Interviewer: The target is a tyrosine specific protein phosphatases domain-containing protein from Mollicutes: MPCEKIIDNIYLGDQFSKKLVNPKKELKISNIFYNILANSDQPILYKTKNFILTENKLAINLLDSHDYRDFSDDLFAPAIKFLLENPLNEKLYTHCQLGISRSASTIFIFLVIKNVIDNNLDFQQALKKYVTEIYPFMKVNLGVYTYLKNNYPFNNLKQLAKKDWKDLK

The starting design is an 87-residue minibinder: NIDGYDNDELTEVAIESLVEDLEDLGQDDRAEFLKKNVPEDIQKEALKEAKEELREQGEDNVSFESLLDVYMNVLYSKMLKLYREEQ

The predicted pose of the binder on its target:
Amino acid sequence: MPCEKIIDNIYLGDQFSKKLVNPKKELKISNIFYNILANSDQPILYKTKNFILTENKLAINLLDSHDYRDFSDDLFAPAIKFLLENPLNEKLYTHCQLGISRSASTIFIFLVIKNVIDNNLDFQQALKKYVTEIYPFMKVNLGVYTYLKNNYPFNNLKQLAKKDWKDLK
Amino acid sequence: NIDGYDNDELTEVAIESLVEDLEDLGQDDRAEFLKKNVPEDIQKEALKEAKEELREQGEDNVSFESLLDVYMNVLYSKMLKLYREEQ
Repeated sequence: MPCEKIIDNIYLGDQFSKKLVNPKKELKISNIFYNILANSDQPILYKTKNFILTENKLAINLLDSHDYRDFSDDLFAPAIKFLLENPLNEKLYTHCQLGISRSASTIFIFLVIKNVIDNNLDFQQALKKYVTEIYPFMKVNLGVYTYLKNNYPFNNLKQLAKKDWKDLK
Repeated sequence: NIDGYDNDELTEVAIESLVEDLEDLGQDDRAEFLKKNVPEDIQKEALKEAKEELREQGEDNVSFESLLDVYMNVLYSKMLKLYREEQ
């Protein structure tokens, strides 16, 4: 069951290992988590078609699609902002259901943007380094893989993540 | 292959995932409703609809997680409707 400390009290894993970390904040990368949060009684700070932010949770409306066109910088930007803004002393747990595709890809993006994975590496080298040295559980479908390849090293996404929450799409 | 996955395993993981998320959000009544009984006809209908949706995208070769994702959405939608009708 995937459950890994990545950097700066940021964790990545499956949905079921969250209780082992006891995080203060949760980043939930799945359409179903977005839908459940939208139908809950939790106070919502901000909601778009792409994300819902509460005091301690961010849910991204992201399907594990086979079509790369279903992935966009606008979908990932709130997730990257949430990760970048997390205080170093607060545990943040990032997950999808199984922790192998959507959430693993989100953390890959984050580490490239932070230059923890050297962004002078080409895409294949960066991905290999991630899987071999940081998160061996990653198994992406072709849709998200193609998005990652086409947008690496994520310079546009890095700029979008600097926007205020009210300005994110 | 989209038809190669174990339906009982898919349903077990789907319900466990939904229950875990609902409990974490304090939706204990909904979580308990899903634990007690998800009618077999609703399971079959939701899985059929999930597979049809993925086939309409032209893809039979989907991962377990991709099928699980679509199945959970359809299953939860049907169960939430049933839950609200019983309130």

How does it sit?

Designer: Mainly on two helices. In helix 1, binder E16 and S17 meet target F16, while D21 and D24 pair with target lysines. In helix 4, binder E65 and D69 reach target R102, and M72 and Y76 cover target I32. All structures and outcomes here come from computation, not from experiment.

Interviewer: Call the best design so far the parent. Is binding worse or better with V62→I + E65→D + M72→E?

Designer: Binder V62 touches target H66, E65 engages target L98 and R102, and M72 lies against target I32 and Q97. Predicted binding is worse. I62 only grazes the histidine, D65 loses the hydrogen bond to target L98's backbone, and E72 adds one to target Q97. A charge beside hydrophobic target I32 may be costly, but no mutation is isolated.

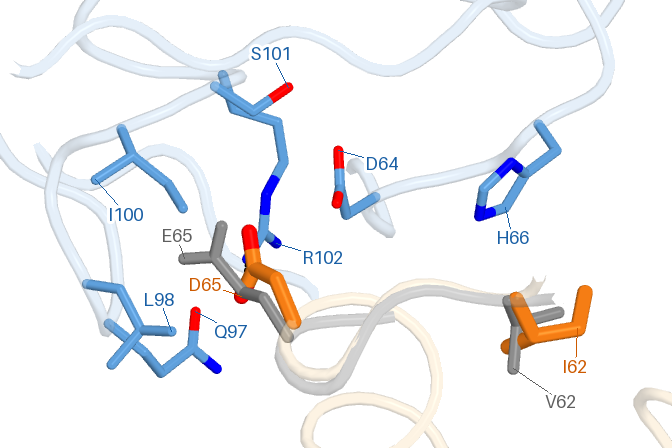
E65→D and V62→I near target H66, L98 and R102, with old side chains gray, new ones orange and target residues blue. Throughout, dashed lines are the polar contacts of just the one model drawn; the text goes by what most predictions agree on, which may be fewer bonds.

Interviewer: Does D24→E + D69→I make a better, worse or equivalent binder?

Designer: Binder D24 forms salt bridges with target K18 and K57. D69 pairs with target R102 and hydrogen-bonds to target S30, Q97 and the D64 backbone. The prediction is a far worse binder. It cannot be placed reliably, so its contacts are unknown, but isoleucine's side chain cannot make those polar bonds.

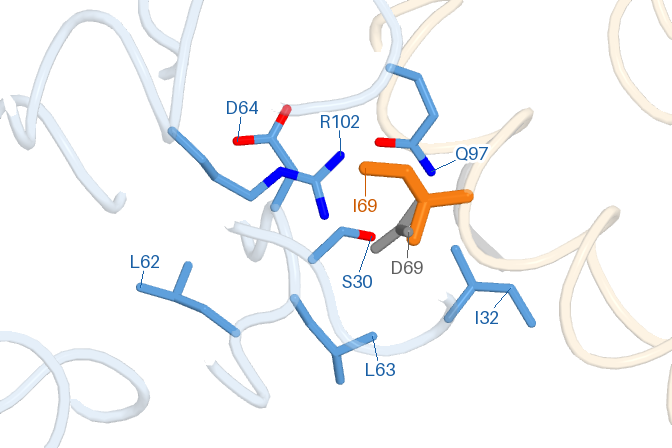
D69→I, laid onto the parent's pose, among target S30, Q97 and R102.

Interviewer: Does E65→D + Y76→F bind more tightly or more loosely than the parent?

Designer: Binder E65 bonds to target L98 and R102, and Y76 covers target I32 and I36. Neither; it is predicted to bind about as well. D65 gives up both bonds, while F76 keeps both isoleucines. The mutations could be harmless or could offset each other.

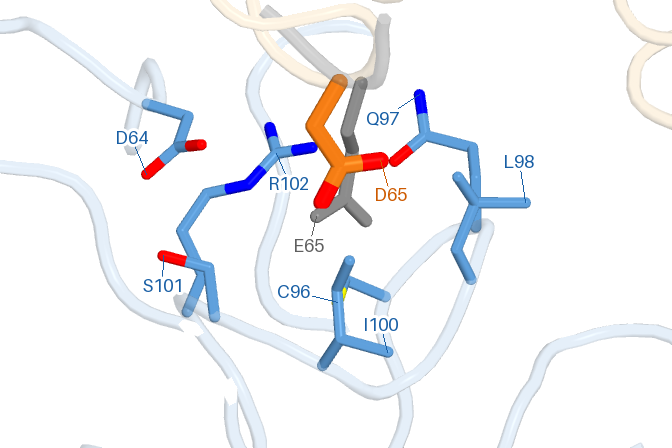
E65→D beside target D64, L98 and R102.

Interviewer: After S63→Y + N73→S, how well does it bind?

Designer: Binder S63 skims target D64 and H66, while N73 hydrogen-bonds to target N31 and N35 and touches target I32. Probably about as well as before, by the prediction. Y63 reaches target V140 and N141, and S73 retains only target N31, so gains may balance losses.

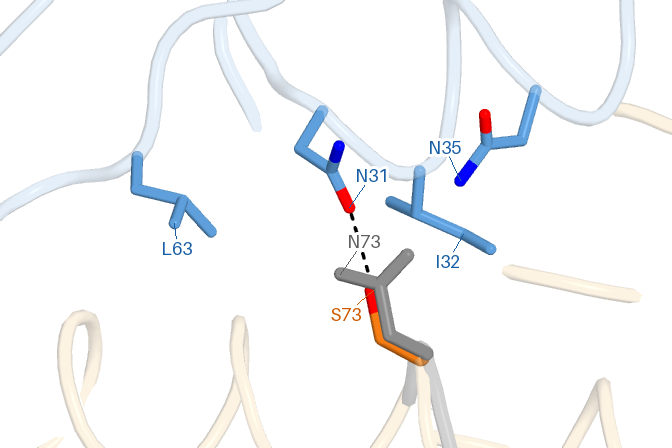
N73→S beside target N31, I32 and N35.

Interviewer: Is binding worse or better with E20→R + Q27→K + V62→T?

Designer: Binder E20 touches target Q15, Q27 grazes target S40 and D41, and V62 meets target H66. Computed binding is far worse. K27 contacts target S40, T62 hardly reaches the histidine, and R20 sits near target K19. Binder D24 also loses target K57. Repulsion between arginine and lysine is one plausible contributor.

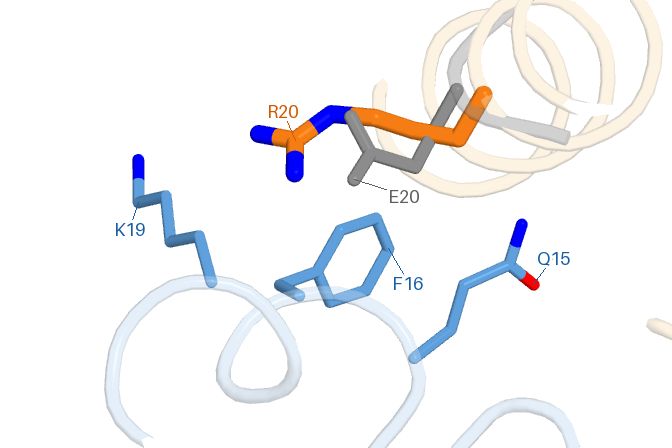
E20→R near target Q15, F16 and K19.

Interviewer: How does N61→H + V62→L + D69→F compare?

Designer: Binder N61 brushes target H66, V62 rests on it, and D69 links target S30, Q97 and R102. This is a far worse binder in the prediction, with no dependable placement. I suspect the ring replacing a charged group, though the loop mutations may contribute.

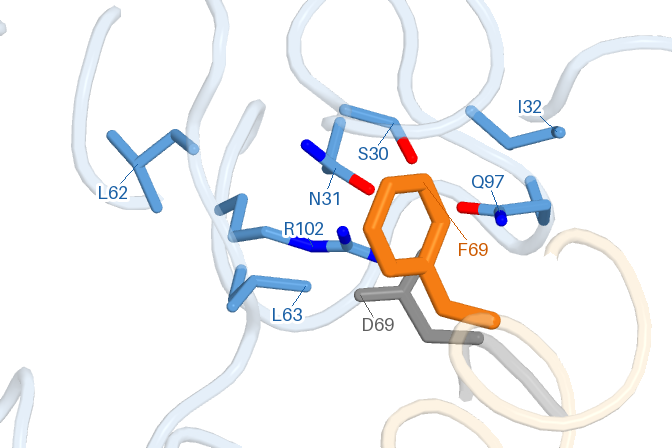
D69→F, overlaid on the parent's pose, near target S30, Q97 and R102.

Interviewer: Is R30→F + D69→A tighter or looser?

Designer: Binder R30 hydrogen-bonds to target N39's backbone, and D69 holds that same polar cluster. Predicted binding is far looser, and the pose is too uncertain to read. Alanine is small, which suggests that losing aspartate's bonds matters beyond any crowding, although F30 could share the blame.

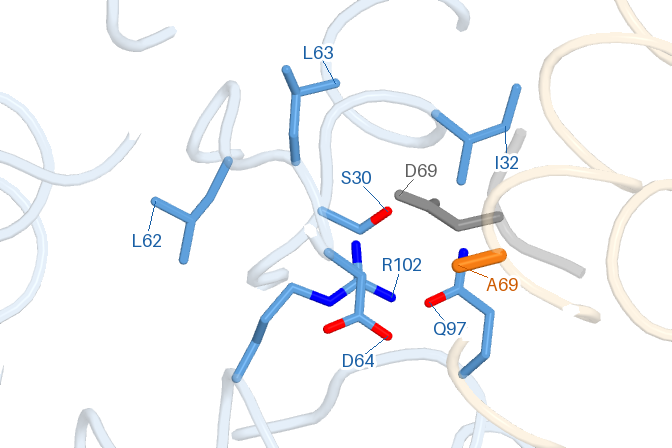
D69→A with target S30, Q97 and R102.

Interviewer: How well does it bind after D21→E + Y76→F?

Designer: Binder D21 pairs with target K28 and touches target F33 and I36, close to the negative target E26. Y76 covers target I32 and I36. Probably better than before, the prediction says, and this becomes the parent. Both new residues keep the favorable contacts, and E21 is no longer close to target E26. The longer acid may ease repulsion, but it is never tested alone.

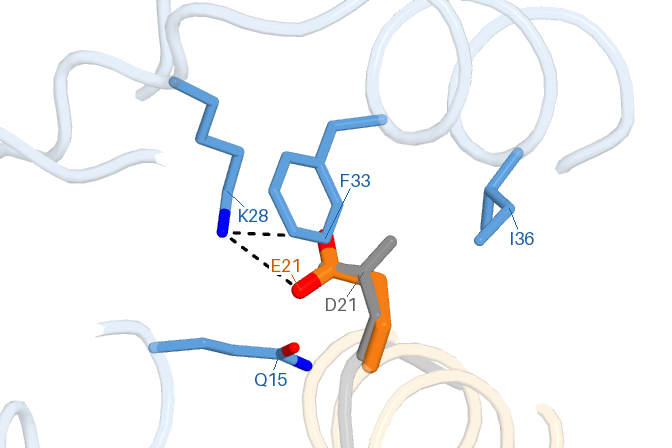
D21→E beside target K28, F33 and I36.

Interviewer: On that parent, is V13→L + P39→S + V62→I worse or better?

Designer: Binder V13 scarcely reaches target F16, P39 has no consistent partner, and V62 touches target H66. Modelled binding is better, and all three carry forward. L13 now rests against target F16, S39 still has no partner, and I62 only grazes the histidine. Leucine's extra reach toward the aromatic ring is a plausible, unisolated explanation.

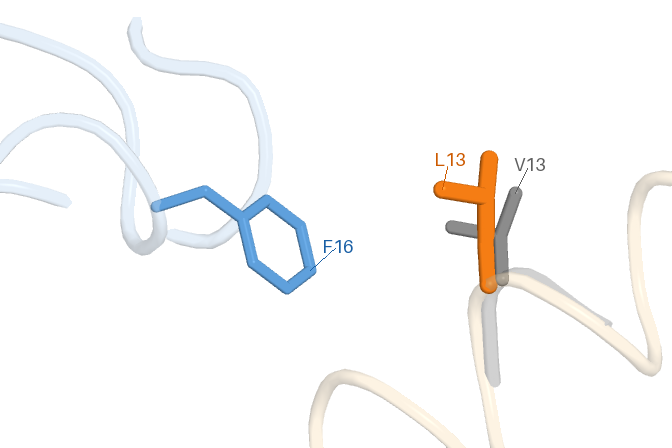
V13→L beside target F16.

Interviewer: Is E20→L + F76→Y better, worse or equivalent?

Designer: Binder E20 now touches target F16, and F76 meets target I32, I36 and N39. Equivalent, as predicted, so the parent stays. L20 touches target Q15 and F16, while Y76 keeps the isoleucines and trades target N39 for N35. Either ring seems to cover this patch adequately.

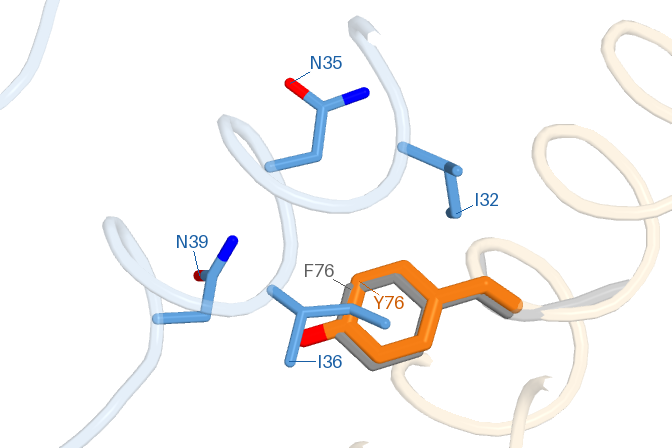
F76→Y near target I32, N35, I36 and N39.

Interviewer: Does E59→L + D69→F + R84→W hold more tightly or more loosely?

Designer: Binder E59 touches target H66, D69 bonds to target S30, Q97 and R102, and R84 hydrogen-bonds to target N39. Much more loosely, by the prediction. L59 keeps its contact, F69 merely leans on target Q97, and W84 finds no lasting partner. Packing apparently cannot replace the lost polar bonds.

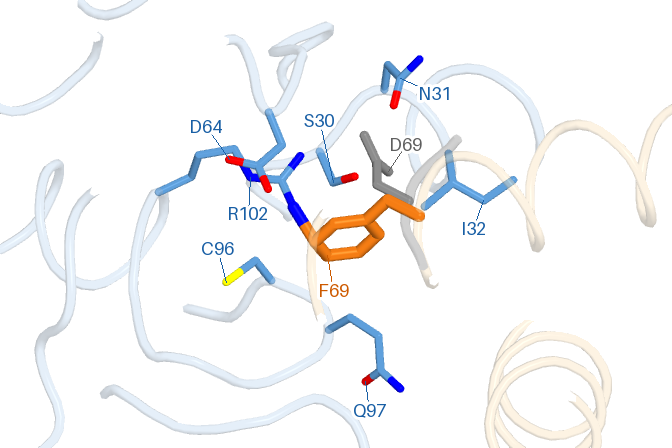
D69→F among target S30, D64, Q97 and R102.

Interviewer: How does it bind after E16→Y + L25→M + R84→N?

Designer: Binder E16 touches target F16, L25 contacts target L37, Q42 and K57, and R84 bonds to target N39. Probably less well, as modelled. Y16 stays on the phenylalanine, M25 gains target K28 and I36 but loses Q42, and N84 lets go. Binder S17 and D24 also lose bonds to target Q15 and K57, so the damage may be distributed.

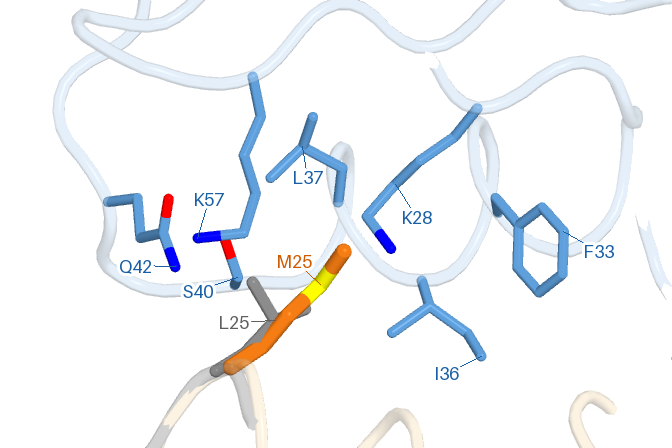
L25→M among target I36, L37, Q42 and K57.

Interviewer: Is binding worse or better with E65→Y + L80→V?

Designer: Binder E65 bonds to target R102 and the L98 backbone, and L80 touches target N39. Predicted binding is worse. Y65 lies against target L98 and I100 without either bond, and V80 hardly reaches its partner. Since an earlier variant loses both bonds without penalty, tyrosine's bulk or valine's shorter reach may matter.

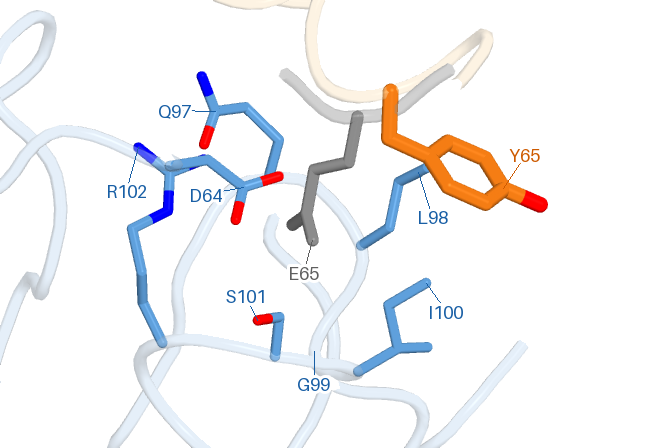
E65→Y near target L98, I100 and R102.

Interviewer: How do you rate E65→K + D69→Y + N73→M?

Designer: Both binder acids pair with target R102, and N73 bonds to target N31 and N35. It is expected to be a worse binder. K65 pairs with target D64, while Y69 and M73 make contact without hydrogen bonds. The new salt bridge might explain why the drop is smaller than in other variants replacing D69.

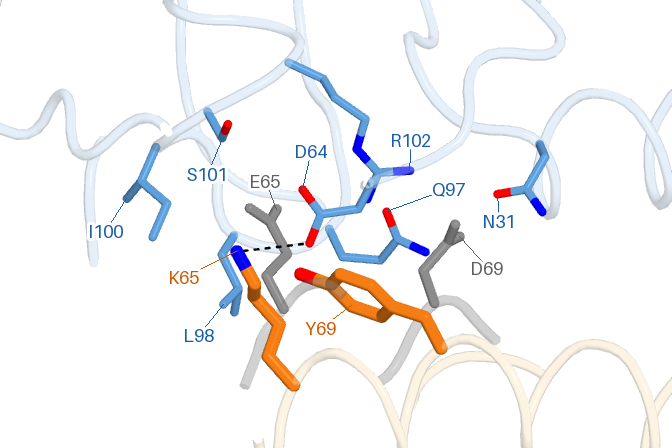
D69→Y and E65→K near target D64, Q97 and R102.

Interviewer: Is Q27→M + S66→G + N73→Q tighter or looser than the parent?

Designer: Binder Q27 touches target S40, S66 bonds to target D64's backbone, and N73 to target N31 and N35. Predicted binding is tighter, and all three are kept. M27 stays on the serine, G66 makes little contact, and Q73 retains target N35 and I32. Binder E59 gains a hydrogen bond to target S65, perhaps because glycine lets the nearby loop settle, but the contacts give no clear explanation.

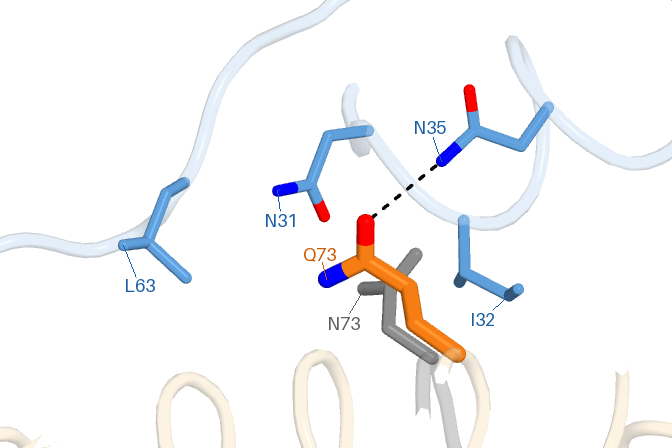
N73→Q beside target N31, I32 and N35.

Interviewer: Which design is best overall?

Designer: That one, carrying V13→L + D21→E + Q27→M + P39→S + V62→I + S66→G + N73→Q + Y76→F. Its interface is confidently modelled, and it is predicted to bind far better than the start.

Its sequence is: NIDGYDNDELTELAIESLVEELEDLGMDDRAEFLKKNVSEDIQKEALKEAKEELREQGEDNISFEGLLDVYMQVLFSKMLKLYREEQ

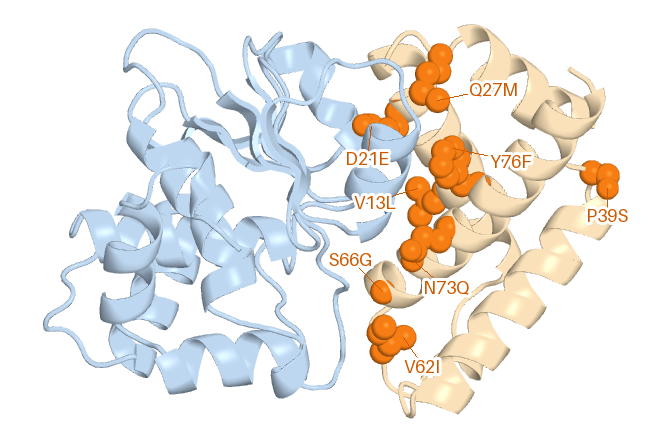
The final complex, with the target pale blue, the binder pale orange and side chains that differ from the start as orange spheres.

Interviewer: What does this target want from a binder?

Designer: The predictions favor aspartate at binder position 69, facing target S30, Q97 and R102. Every variant replacing it fares worse, though always alongside other mutations. Nearby, they favor glutamate at 65 by target L98, methionine at 72 and an aromatic ring at 76 over target I32, and a hydrogen-bonding side chain at 73. Binder L80 and R84 hold target N39.

On helix 1, they favor leucine at 13 against target F16, glutamate at 21 and aspartate at 24 for the target's lysines, and leucine at 25 by target I36 and L37. They argue against a positive charge near target K19, an acid at binder position 72, and trading polar bonds for bulk.